Client: My target is a bacterial glycolipid-binding domain-containing protein, possibly just one domain of it: MVATALWRRLDTPGHDACRLEQCGSGWRIEGTAVFRRKEGPASIAYRVECGADWKTVRGDVRGFLGSRPIEYLIVRQGTEWTLNGEVVHGLDHLVDLDLGFTPATNLQQLRRVPIAQGCAAHIAVAWLDAETGELTELDQRYARRGETTFWYEAPSARYEGLLELAPDGFIQHYPTLWKAEQ

The starting design is a 66-residue minibinder: QKEREFKATVRNPAGEVAKELTSEQVKGVVIIEIYADRVEFFNKDGKVIHKLPKDPDDSVTIDPLN

Backbone model:
Amino acid sequence: MVATALWRRLDTPGHDACRLEQCGSGWRIEGTAVFRRKEGPASIAYRVECGADWKTVRGDVRGFLGSRPIEYLIVRQGTEWTLNGEVVHGLDHLVDLDLGFTPATNLQQLRRVPIAQGCAAHIAVAWLDAETGELTELDQRYARRGETTFWYEAPSARYEGLLELAPDGFIQHYPTLWKAEQ
Amino acid sequence: QKEREFKATVRNPAGEVAKELTSEQVKGVVIIEIYADRVEFFNKDGKVIHKLPKDPDDSVTIDPLN
Repeated sequence: MVATALWRRLDTPGHDACRLEQCGSGWRIEGTAVFRRKEGPASIAYRVECGADWKTVRGDVRGFLGSRPIEYLIVRQGTEWTLNGEVVHGLDHLVDLDLGFTPATNLQQLRRVPIAQGCAAHIAVAWLDAETGELTELDQRYARRGETTFWYEAPSARYEGLLELAPDGFIQHYPTLWKAEQ
Repeated sequence: QKEREFKATVRNPAGEVAKELTSEQVKGVVIIEIYADRVEFFNKDGKVIHKLPKDPDDSVTIDPLN
């Protein structure tokens, strides 16, 4: 309803299609990533629902990684995070779900934390690794360099680069990892 | 490095102003970094010269002073 994106992966053959919709007073992204892996292709459908304040309420991730089916239901209620019905400790200060296999969830973080040009924000997130099924804290820094550009750092993931955003706030270019297609 | 002319405004979730800080009150700021529990203001040498505490649910806007 509000926006759509299509990404090509830059590190392996793959694509990801996503849409952003308003749901009641809240927001939802919904998409599918398909990509090549050494142990077999991945096909992952995802949905992340947020409140009007862009804080995560629920995440749903399902599909397969080669021969292995995956299903992750992530719920944030109050300050508590659960993964498949089990509490994940240590995340009570986090309010954003980040899906490591797609560039789709950066939109929600930057909608929640507006950053003026020349400023930076430190945004820690609940990061899902679809390979392991673990939900852990990922520290991130976004420094806004221009109208559509952010210098991005995630030290524990050993990544940094200049992100480019489309006007709707979806990723346009995520260096070495994703690029939007038209 | 260019000194910033700014007004930093911290608002609670209801949208009410909780705190304000301007470049007239704190000179020499070139970099502004937003954390969950504070805003840090850095000079040209990379030193933090002011910290503005906030609640994690507060929002922050940084606007030009003029």

Where do they meet?

Consultant: The site takes in target strand residues G118 to H122 and R141, with P114, A116 and Q117 in a loop alongside. The structures and binding changes I describe are all computed, and none is confirmed by measurement.

On the binder's third strand, I32 and I34 pair backbone to backbone with target A120 and H122, while binder E33 and Y35 hydrogen-bond to H122. Binder I32 and I62 rest against target C119, and binder R4 bonds to the backbone of target Q117 and G118. Salt bridges join binder E33 to target R141 and binder D57 to target K55.

Client: Should I expect the binder swap I32P to leave binding intact, or change it?

Consultant: Change it, for the worse, by prediction. I32 lies against target C119 and shares a backbone hydrogen bond with A120. The mutant has no reliable bound structure, so its contacts are unknown. Proline may be hard to accommodate in this design, which stays as it is.

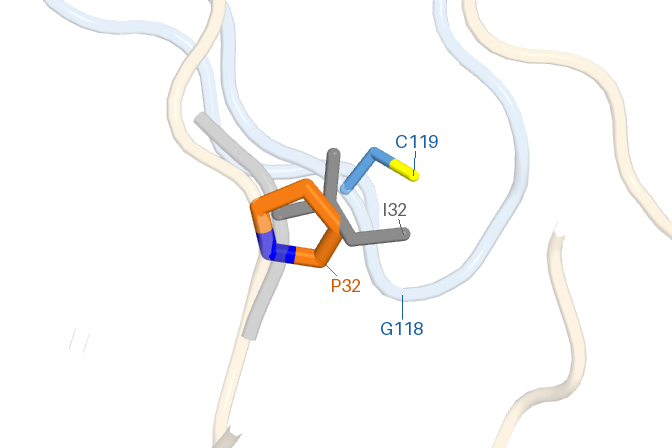
Binder swap I32P, with the old side chain gray, the new one orange, and target G118 and C119 blue. Only one of the repeated predictions is pictured each time, with dashes for its possible hydrogen bonds; the text counts only contacts that most of the models share.

Client: Is the I34H mutant a stronger or weaker binder than the starting design?

Consultant: Neither; it is predicted to be about on par. Histidine keeps the third strand's backbone bonds to target A120 and H122, and touches A121 as isoleucine does. Its ring seems an adequate substitute, but I34 stays.

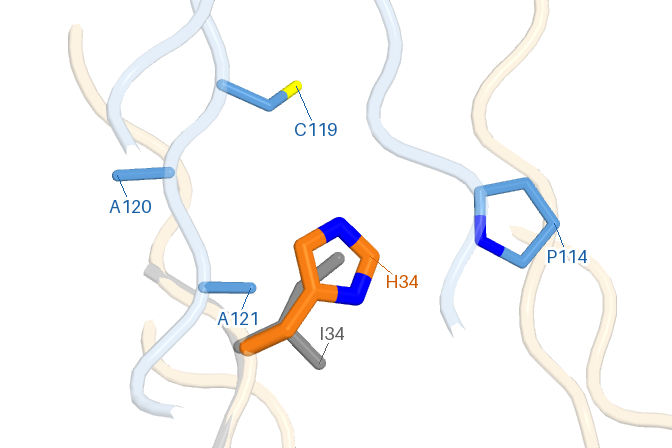
Binder swap I34H beside target P114, C119, A120 and A121.

Client: How would you rate E33R for binding?

Consultant: Very harmful, the predictions say. E33 hydrogen-bonds to target H122 and pairs its negative charge with target R141. With arginine, the binder cannot be placed with confidence. A positive charge facing R141 plausibly turns attraction into repulsion, and the swap is dropped.

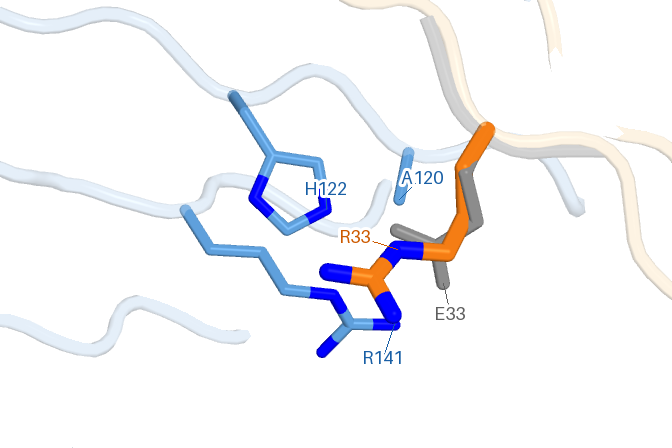
Binder swap E33R, laid onto the earlier design's pose, with target A120, H122 and R141.

Client: How does A8V change affinity for the target?

Consultant: It lowers the predicted affinity. Position 8 is on the binder's first strand, where neither alanine nor valine makes lasting contact with the target. Binder D57 gains a backbone hydrogen bond to target K55, but that does not explain a loss. A8 stays.

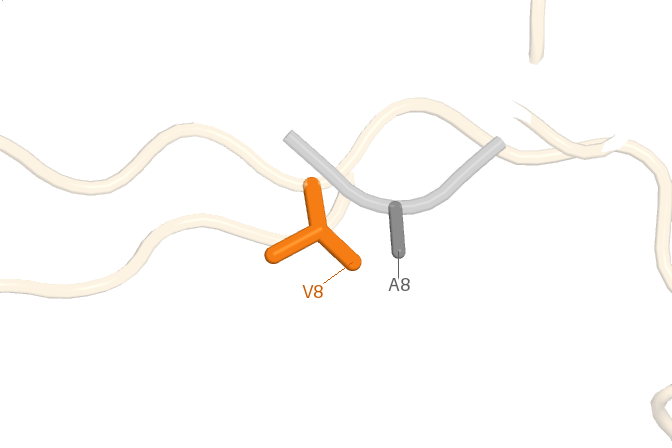
Binder swap A8V, with no target residue close enough to draw.

Client: True or false: the E33Q mutant binds less tightly than the best design so far.

Consultant: True, it is expected to bind far less tightly. Glutamine has nearly glutamate's shape and can still hydrogen-bond, yet the mutant settles into no dependable pose. That suggests the negative charge, and its salt bridge to target R141, matters beyond the contact with H122. E33 is kept.

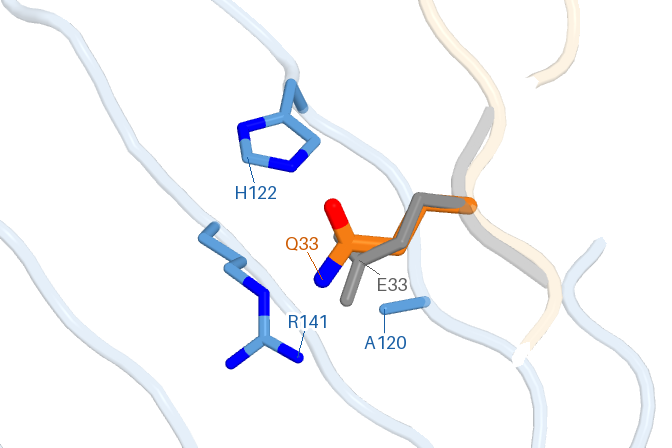
Binder swap E33Q, overlaid on the earlier design's pose, with target A120, H122 and R141.

Client: What is the net effect on binding of P64I?

Consultant: A large predicted gain. P64, on the binder's sixth strand, has no lasting hold on the target, whereas isoleucine reaches target C119, joining binder I32 and I62. It probably extends a hydrophobic cluster around the cysteine, and may also suit a strand better than proline does. This mutant becomes the best design so far.

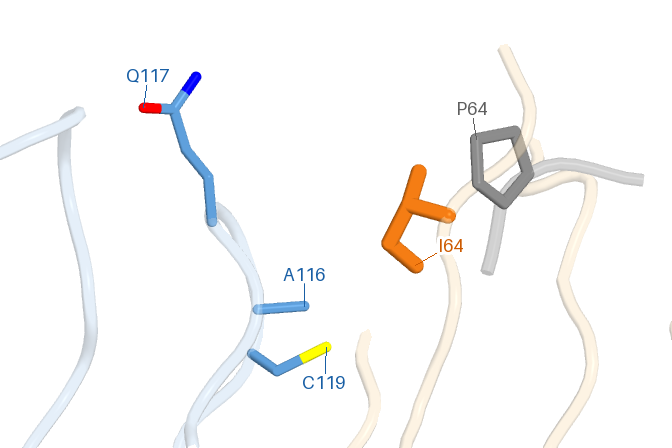
Binder swap P64I near target A116, Q117 and C119.

Client: With I64 in place, should I expect I34N to leave binding intact, or change it?

Consultant: Change it, much for the worse, as modelled. Asparagine retains the backbone bonds to target A120 and H122 and the contact with A121, so the contacts don't account for it. Histidine is tolerated in the starting design, so perhaps the position needs more bulk than small, polar asparagine offers. I34 remains.

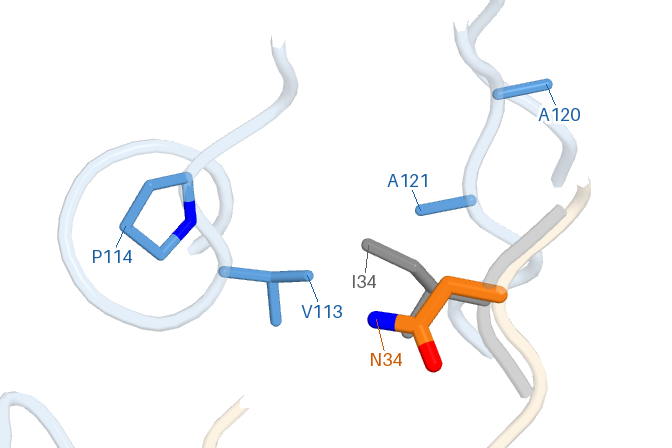
Binder swap I34N with target V113, P114, A120 and A121.

Client: Is the A14K mutant stronger or weaker than the best design so far?

Consultant: Neither; computed binding is about level. Position 14 lies in a binder loop, and neither residue engages the target steadily. The added charge presumably has no partner there, and the swap is not carried forward.

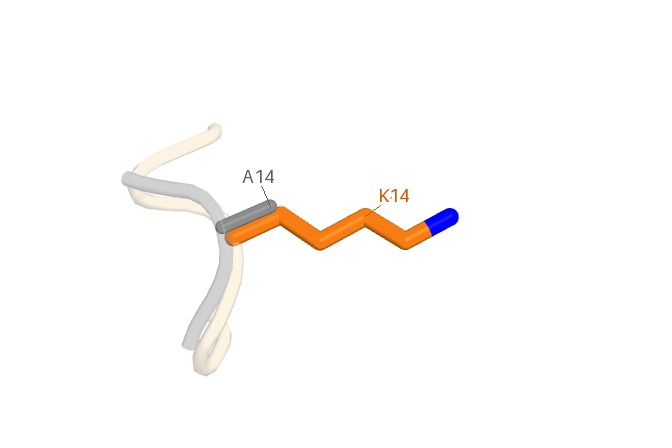
Binder swap A14K, with no target residue within drawing range.

Client: Rate L65F as a modification to binding.

Consultant: Neutral, most likely, going by the prediction. Although it follows binder I64 directly, this loop position makes no persistent target contact as leucine or phenylalanine. The ring apparently has nothing to settle against, so L65 stays.

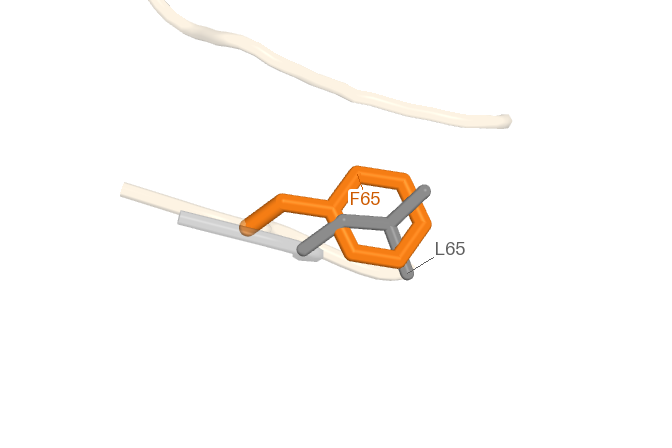
Binder swap L65F, with no target residue near enough to show.

Client: How does E33Y change affinity?

Consultant: It is predicted to lower it sharply. In the best design so far, E33 touches target A120, hydrogen-bonds to H122 and forms the salt bridge with R141. Tyrosine lies across those residues and A121 but makes neither polar link, and binder Y35 also loses its hydrogen bond to H122. Broader contact seems a poor trade for those bonds, and E33 is retained.

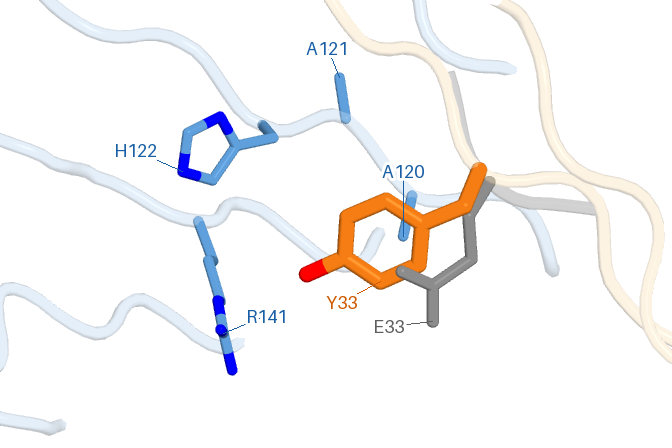
Binder swap E33Y with target A120, A121, H122 and R141.

Client: True or false: the Y35G mutant binds less tightly than the best design so far.

Consultant: True, and by a wide predicted margin. Y35, on the third strand, both leans on target H122 and hydrogen-bonds to it. Glycine has no side chain for either job, and no trustworthy bound arrangement emerges. Its flexibility may also loosen the strand. Y35 stays.

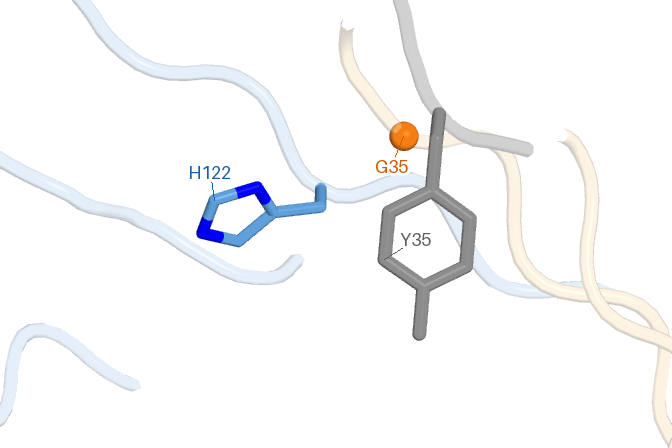
Binder swap Y35G beside target H122.

Client: What is the net effect when the best design so far takes I62V?

Consultant: No net effect on computed binding. Valine, a carbon shorter, still meets target C119 from the sixth strand. Both side chains are branched and hydrophobic, which is probably enough here. The design keeps I62.

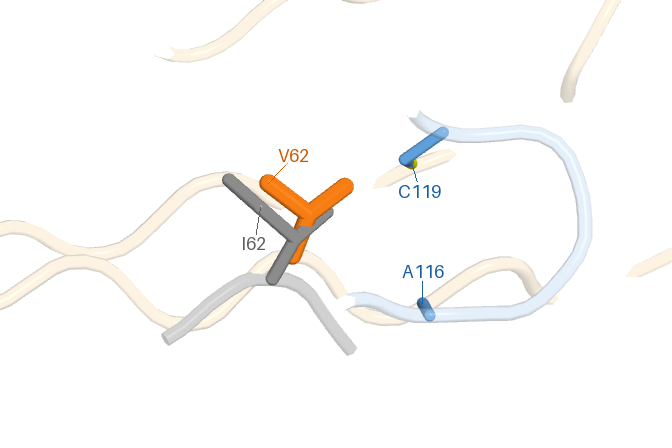
Binder swap I62V near target A116 and C119.

Client: Should I expect Y35Q to leave binding intact, or change it?

Consultant: Expect a large change for the worse. Glutamine still touches target H122, but tyrosine's hydrogen bond is gone. Taken with the glycine mutant, this suggests that mere contact is insufficient, though it doesn't separate the value of the aromatic ring from that of the bond. Y35 is kept.

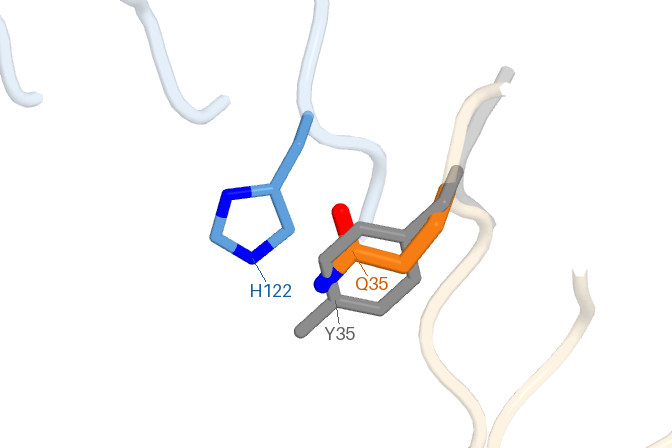
Binder swap Y35Q next to target H122.

Client: Is the E33W mutant a stronger or weaker binder than the best design so far?

Consultant: Far weaker, by prediction. Glutamate engages target A120, H122 and R141, whereas the tryptophan mutant's placement is too uncertain to describe. Arginine, glutamine, tyrosine and tryptophan all lack the negative charge, which is the simplest explanation for their shared result. E33 stays.

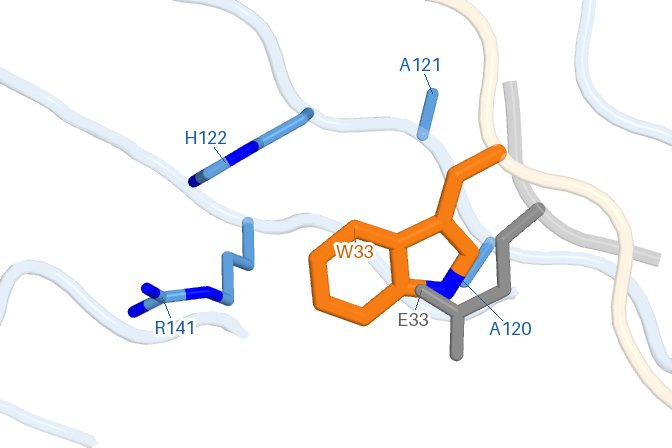
Binder swap E33W with target A120, A121, H122 and R141.

Client: How would you rate R4G?

Consultant: Very harmful to predicted binding. In the best design so far, this loop arginine only grazes target G118. Glycine has no regular contact, and binder I64 also loses its hold on target C119. The direct loss looks too small for the effect, so R4 may help keep nearby parts of the binder in position. It is retained.

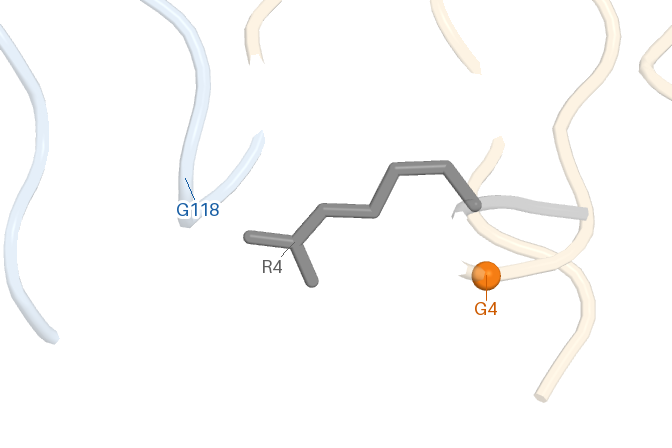
Binder swap R4G near target G118.

Client: How does I32P change affinity when made in the best design so far?

Consultant: It raises the predicted affinity, and the swap is carried forward. Proline keeps isoleucine's contact with target C119 and the backbone bond to A120, presumably through its carbonyl, since it has no amide hydrogen. Binder I31 now reaches C119, and binder I64 gains target G118. Meanwhile binder E33 stops touching A120, and binder D57 loses its salt bridge to target K55.

The same swap fares worse in the starting design, which differs only at position 64. Perhaps proline shifts the fit in a way that pays off only with isoleucine there.

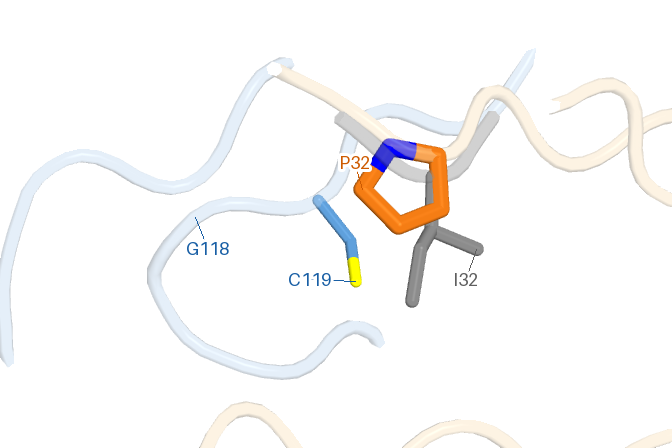
Binder swap I32P beside target G118 and C119.

Client: Which design comes out best overall?

Consultant: The I32P/P64I mutant, which has a confidently modelled interface and is predicted to bind far better than the start: QKEREFKATVRNPAGEVAKELTSEQVKGVVIPEIYADRVEFFNKDGKVIHKLPKDPDDSVTIDILN

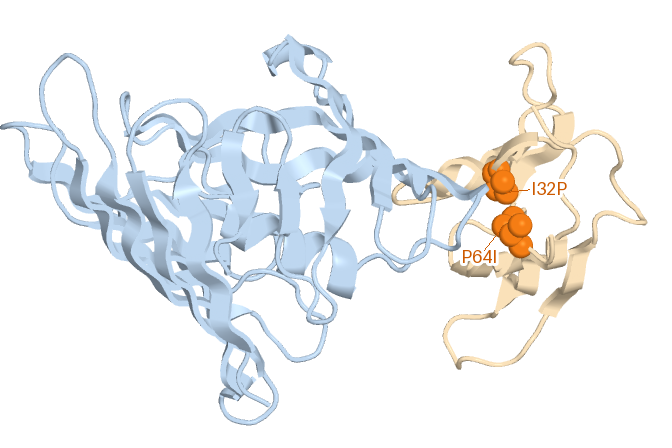
The whole final complex, with the target pale blue, the binder pale orange and the I32P/P64I side chains as orange spheres.

Client: So what does this target want from a binder?

Consultant: The predictions favor a strand that pairs with the backbone of target A120 and H122 through binder positions 32 and 34. Along it, they favor glutamate at 33 for target R141 and H122, tyrosine at 35 for H122, and some bulk at 34, where isoleucine or histidine serves.

Around target C119 they favor hydrophobic binder residues: I31, isoleucine or valine at 62, isoleucine at 64, and proline at 32 provided I64 is present. Binder R4 is worth keeping despite its light contact, while the swaps at loop positions 14 and 65 make little difference.

They argue against removing the negative charge at 33, and against glycine or glutamine at 35, asparagine at 34, glycine at 4, valine at 8, and proline at both 32 and 64 together.